Researcher: The target is an HMA domain-containing protein from a Dehalococcoidia bacterium, possibly just one domain of it.

Target sequence: MTMQLVERADTVRVTAGPFRTFSQIAEFQTTVARLQGVSSARIQSAQRGVLVLDVDYDGLVPLHVRLRELRDARWTQVQAAEDAVEIAVA

Starting nanobody: QVQLQESGGGLVQAGGSLRLSCTVSGRISSNGFLGWFRQAAGKGREFVAAMLVSGDSTYHTDSVKGRFTISKDSAKNTMYLQMNSLKPEDTAVYYCAHIALPTGRGEGGPSINWGQGTQVTVSS

Predicted complex (target, then binder):
Amino acid sequence: MTMQLVERADTVRVTAGPFRTFSQIAEFQTTVARLQGVSSARIQSAQRGVLVLDVDYDGLVPLHVRLRELRDARWTQVQAAEDAVEIAVA
Amino acid sequence: QVQLQESGGGLVQAGGSLRLSCTVSGRISSNGFLGWFRQAAGKGREFVAAMLVSGDSTYHTDSVKGRFTISKDSAKNTMYLQMNSLKPEDTAVYYCAHIALPTGRGEGGPSINWGQGTQVTVSS
């Protein structure tokens, strides 16, 4: 009856920036970490305001779609694939 | 539980240099930052610099870029703030901080553990 109850999360690399402030970096990471379907959002680097996250995600809606729903006018999704998302910040 | 202990504050003339140290003990989240904040009299606490706990990535607020350098010595569990070309407006209590970011859902926002603070006074 209940098979495959535990789905293995896929890791999506999210690259976002450049952010101007440390608070913007922390806010973005925290927003991603709290998305439904995200079990982990780990910071890999934050050089020169460019944040790289590894995100373990098991939601049915692709992560880049969730991220597009969150962005404000200054965030533009530059590239999206199943395992990688790039977001430009104005 | 993380504990942070600052040292190295004091009185210095404008144009001088000072190095702050922060000894870190206890459990540190690998998904986060160690950093420095400062609070001038009558003002709120402001961000100065931070570095990634798991790596060498650093970030400095614009007003200190080129003058202040954050670094760490992982063998000594110590973070430093090298402050050069000091100005009177750098006068403040400087706080070491551990900024832990949530890993996943169900967590609150970032959490911050503070040290006790060390006074830096820059005379003109």

Where is the site?

Modeller: It spans a helical face including target F22, Q29 and T30, a strand from S39 to S45, and the following loop. Numbering is sequential along each chain, not by antibody convention. All structures and outcomes here are computed, not measured.

Researcher: Would ordering T103S give me a better binder?

Modeller: No, a worse one is predicted. In CDR3, T103 touches target S40 and forms a backbone hydrogen bond with A41. With serine, no reliable pose emerges; threonine's branching may help shape the loop.

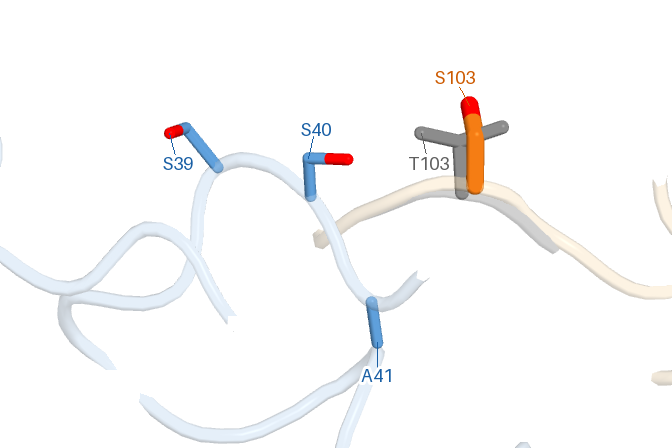
T103S near target S39, S40 and A41, with the old side chain gray, the new orange and the target blue. Each close-up shows one of several predicted models, with close polar atoms joined by dashes; the discussion ignores those that don't recur across predictions.

Researcher: Does L52Y improve binding?

Modeller: No, a regression is predicted. L52 in CDR2 makes a hydrophobic contact with target I43. Tyrosine leaves the placement uncertain, perhaps because its ring is too bulky.

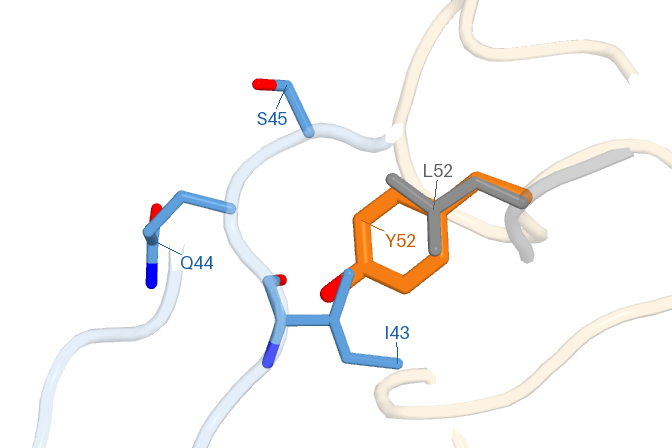
L52Y overlaid on the earlier pose, near target I43, Q44 and S45.

Researcher: Judge P102G+R105P: does binding drop?

Modeller: Yes, predicted binding drops. In CDR3, P102 touches target T30 and hydrogen-bonds to Q29 through its backbone, while R105 lies along A33 to Q36. The mutant has no dependable pose. Glycine adds flexibility and proline removes a backbone donor, but their effects cannot be separated.

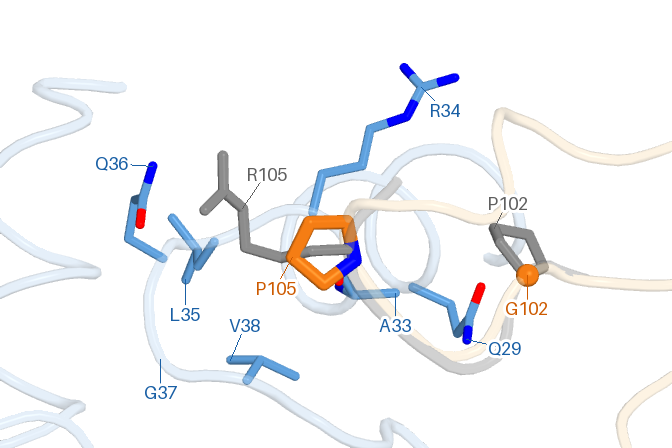
P102G+R105P near target Q29 and A33 to V38.

Researcher: Does L52H+P102S reduce binding?

Modeller: Yes, a reduction is predicted, with no settled pose. Polar side chains replace the nonpolar ones facing target I43 and T30; either could be responsible.

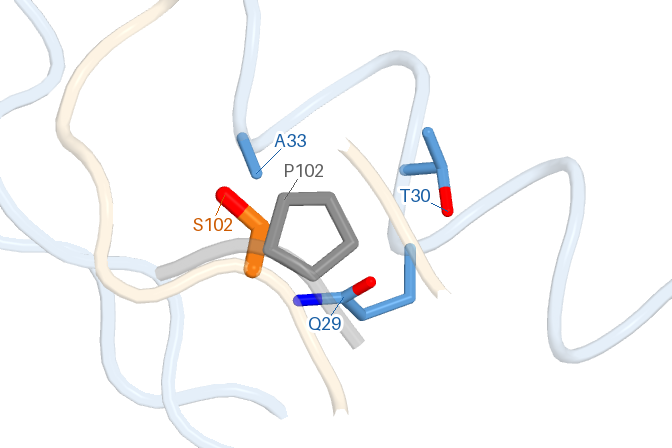
P102S from L52H+P102S, overlaid on the earlier pose near target Q29, T30 and A33.

Researcher: With P102S alone, would the complex be more or less stable?

Modeller: Less stable, as modelled, and again without a clear pose. This substitution does harm by itself, perhaps because a hydroxyl suits the spot beside target T30 poorly.

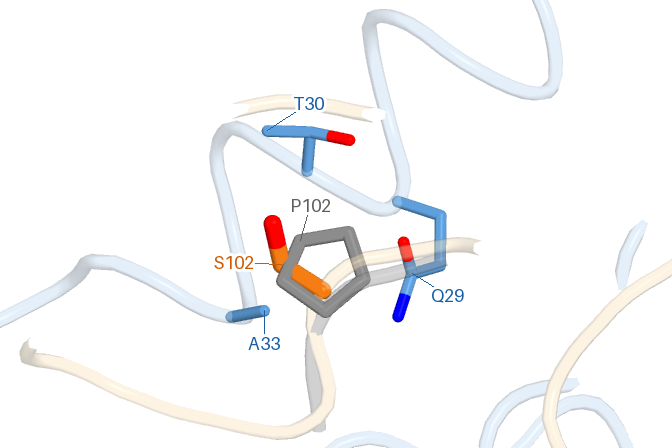
P102S near target Q29, T30 and A33.

Researcher: Would L101V give me a better binder?

Modeller: No, a worse one is expected. L101 in CDR3 rests against target A26 and Q29. Valine yields no convincing arrangement and may be too short to reach the helix.

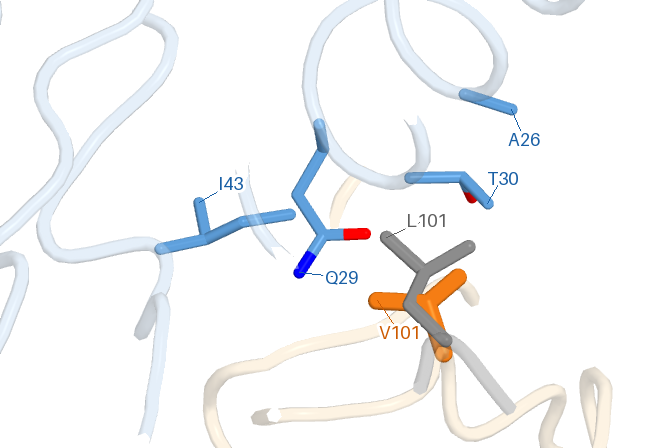
L101V near target A26, Q29, T30 and I43.

Researcher: Is F33L an improvement?

Modeller: No, it is a predicted regression. F33 in CDR1 bridges target F22, I43 and A46. With leucine the docking is uncertain, suggesting that this patch needs the broad aromatic ring.

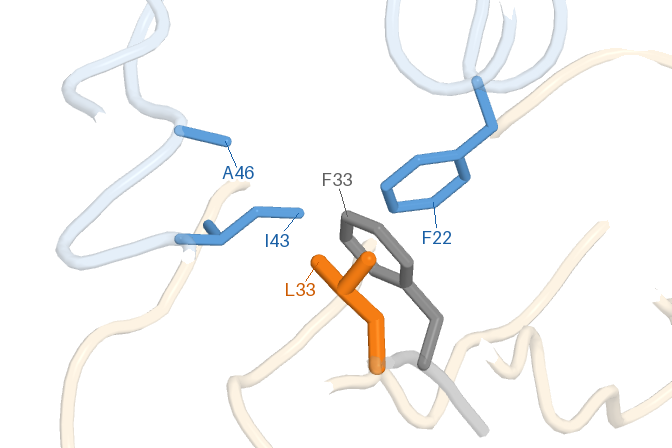
F33L near target F22, I43 and A46.

Researcher: Does binding drop with L52I+P102A?

Modeller: No, predicted binding climbs, and this becomes the baseline. I52 still meets target I43, and A102 keeps proline's contacts with Q29 and T30. Binder N31 gains contact with R42, and S57 a hydrogen bond to S45, while T103 loses S40 and A41, and R105 its backbone bond to A33. These nonpolar replacements may let the loops resettle, but neither earns the credit alone.

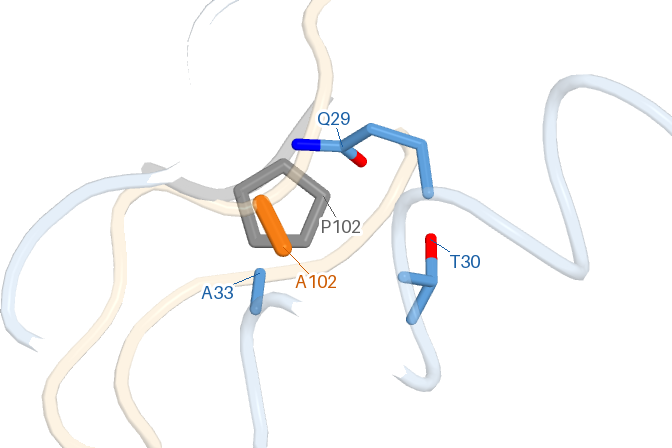
P102A from L52I+P102A, near target Q29, T30 and A33.

Researcher: Does adding P110T reduce binding?

Modeller: Yes, in the prediction it does. P110 in CDR3 leans against target T30, and threonine hydrogen-bonds to it instead. However, binder N31 loses R42, S57 its bond to S45, and R105 its contact with S39. Proline's rigidity may be worth more than the new bond.

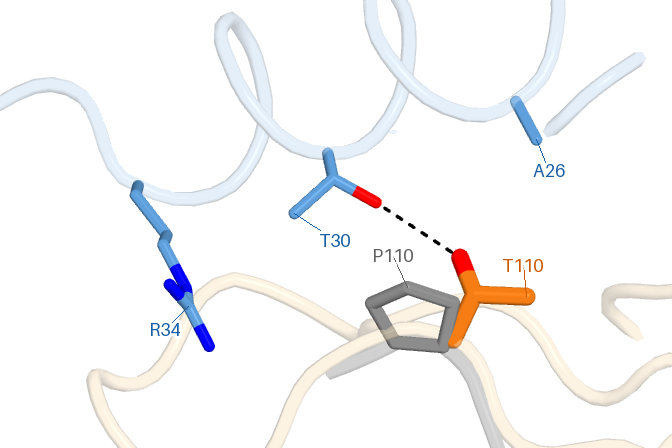
P110T near target A26, T30 and R34.

Researcher: Would S30D make the complex more or less stable?

Modeller: More stable, by prediction, so it joins the baseline. Neither serine nor aspartate at this CDR1 position makes lasting contact with the target, so the contacts don't explain the gain.

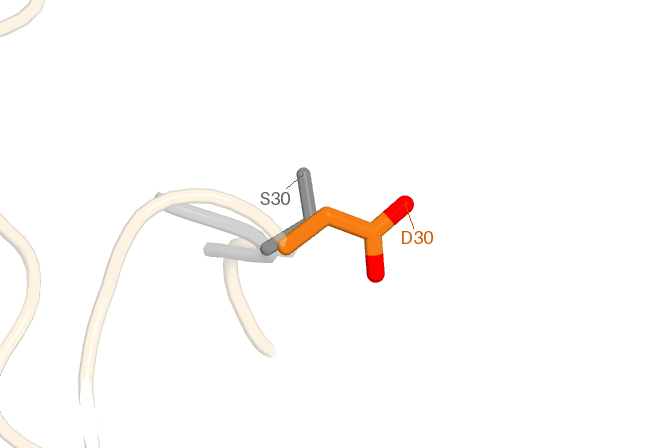
S30D, with no target residue close enough to draw.

Researcher: Would ordering A102K get me a better binder?

Modeller: No, a far worse one is predicted. Alanine fits against target Q29 and T30, whereas lysine gives no reliable pose. A long, charged side chain probably crowds the helix.

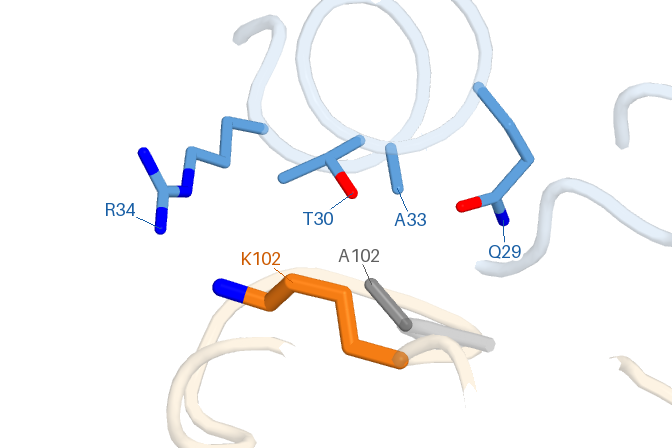
A102K near target Q29, T30, A33 and R34.

Researcher: Does S57W+G106L improve binding?

Modeller: No, a large regression is predicted. In CDR2, S57 hydrogen-bonds to target S45 and the backbone of A46 and Q47. Tryptophan keeps a backbone bond to A46 but lies against T21, F22 and I25. In CDR3, G106 grazes A33 and R34, while leucine makes no consistent contact. Despite some gains elsewhere, binder F33 loses I43 and A46, and N31 loses R42. Tryptophan may displace these contacts, though its effect isn't isolated.

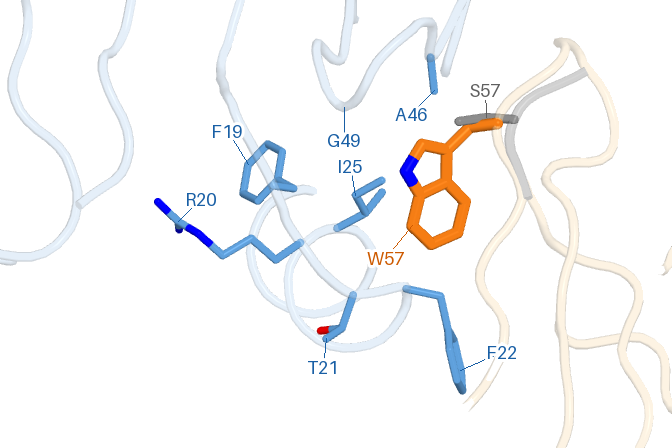
S57W from S57W+G106L, with the old binder overlaid on the new pose, near target T21, F22, I25 and A46.

Researcher: Judge N31F: does binding drop?

Modeller: Yes, predicted binding drops sharply. N31 in CDR1 hydrogen-bonds to the backbone of target A41 and I43. Phenylalanine's ring cannot make those bonds, which probably explains why no clear pose remains.

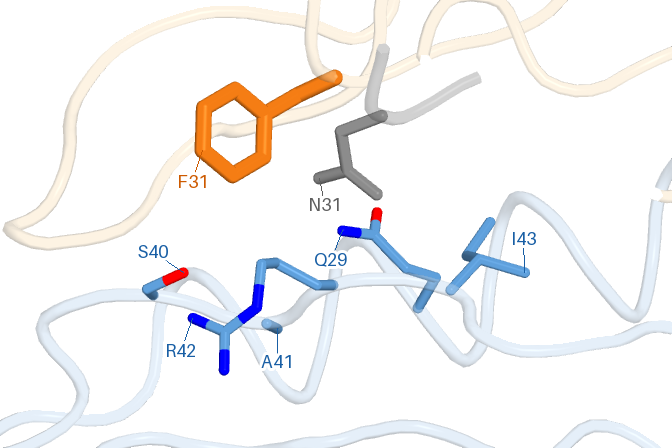
N31F near target A41, R42 and I43.

Researcher: Does P110E reduce binding?

Modeller: Yes, a large reduction is expected, with the placement unresolved. P110 only brushes target T30 in this baseline, so, as with threonine, the cost may lie in loop shape. The added charge could also contribute.

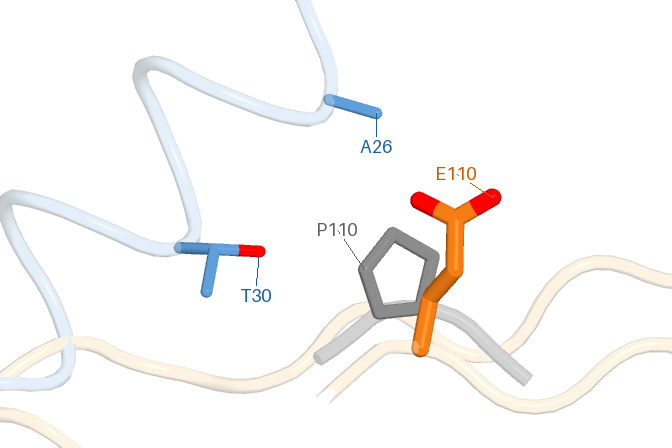
P110E overlaid on the earlier pose, near target A26 and T30.

Researcher: With A50P+A102S, is the complex more or less stable?

Modeller: Much less stable, as computed, with no trustworthy pose. A50 in CDR2 touches target F22, and proline could distort its strand. Serine at 102, facing Q29 and T30, is also unfavorable in the starting design, but the blame here can't be divided.

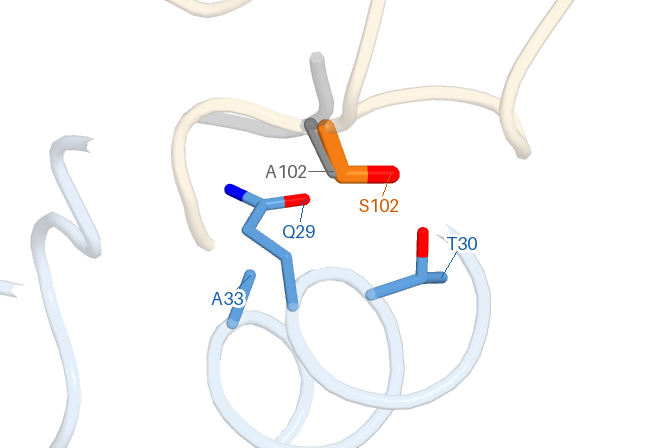
A102S from A50P+A102S, near target Q29, T30 and A33.

Researcher: Would S57N give me a better binder?

Modeller: No, a much worse one is predicted. Asparagine still touches target Q47, but trades serine's hydrogen bonds with S45, A46 and Q47 for one to the Q44 backbone. Binder Y59 also loses G49. Serine's small size seems to suit this turn.

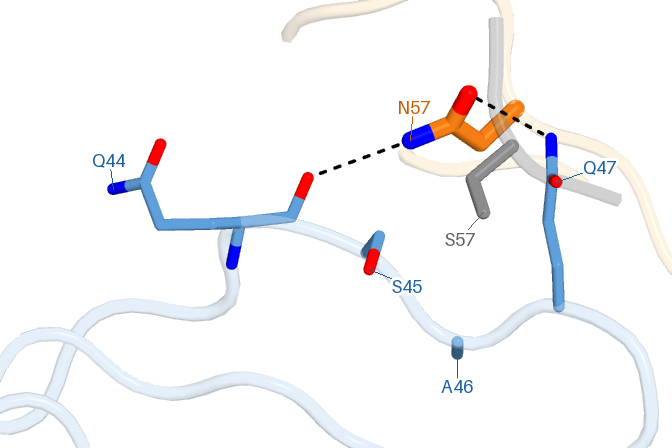
S57N near target Q44, S45, A46 and Q47.

Researcher: Is I52V an improvement?

Modeller: No, it is a large predicted regression, without a dependable pose. Valine is one carbon smaller and may fall short of target I43. Together with tyrosine, that suggests a narrow size range.

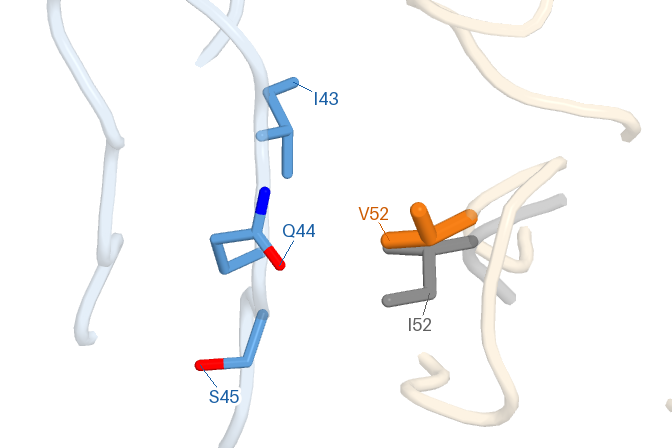
I52V near target I43, Q44 and S45.

Researcher: Does binding drop with Y59I?

Modeller: No, predicted binding climbs, and the substitution is kept. Y59 in CDR2 hydrogen-bonds to the target R20 backbone and touches T21, F22 and G49. Isoleucine retains only F22 and adds A46. Binder S57 also gains contact with A46, while F33 loses it. A compact hydrophobic fit may outweigh the lost bond.

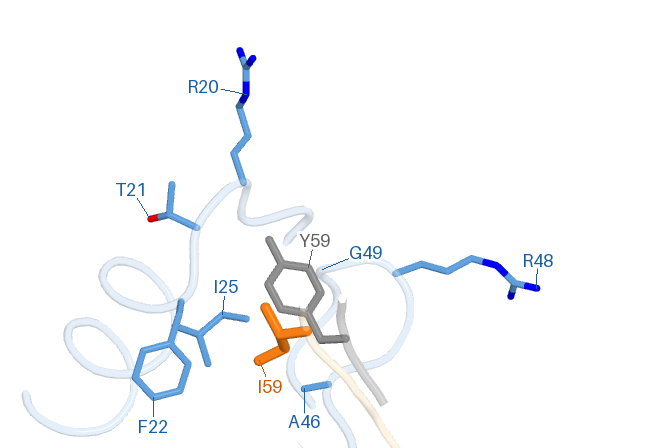
Y59I near target R20, T21, F22, A46 and G49.

Researcher: Which design is best overall?

Modeller: S30D+L52I+Y59I+P102A. It is predicted to bind far better than the start, though confidence in its interface is only moderate.

Final sequence: QVQLQESGGGLVQAGGSLRLSCTVSGRISDNGFLGWFRQAAGKGREFVAAMIVSGDSTIHTDSVKGRFTISKDSAKNTMYLQMNSLKPEDTAVYYCAHIALATGRGEGGPSINWGQGTQVTVSS

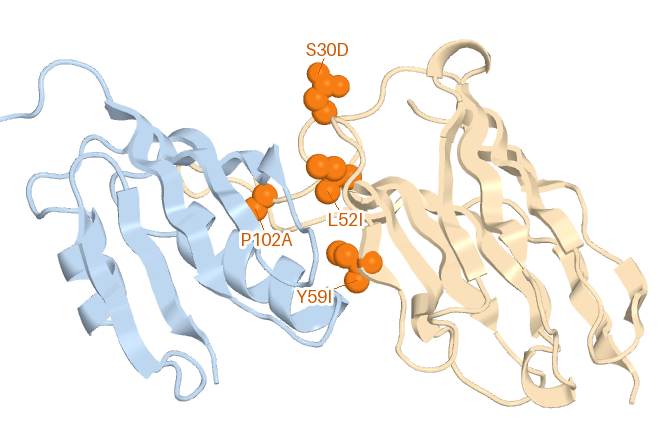
The final complex, target pale blue and binder pale orange, with substituted side chains as orange spheres.

Researcher: What does this target want from a binder?

Modeller: The predictions favor hydrophobic cover for target F22, supplied by binder F33, F47, A50, I59 and I99, and for target I43, supplied by F33, I52 and L101. They favor an aromatic ring at 33, leucine's reach at 101 and a medium aliphatic side chain at 52.

Along the target's strand and loop, they favor binder N31 and S57, small polar residues that hydrogen-bond to its backbone. Facing target T30, they favor a small nonpolar residue at 102 and proline at 110. They also favor keeping T103 and, for unexplained reasons, D30.

They argue against enlarging 31 or 57, shortening 52 or 101, and putting polar or charged side chains at 102 or 110.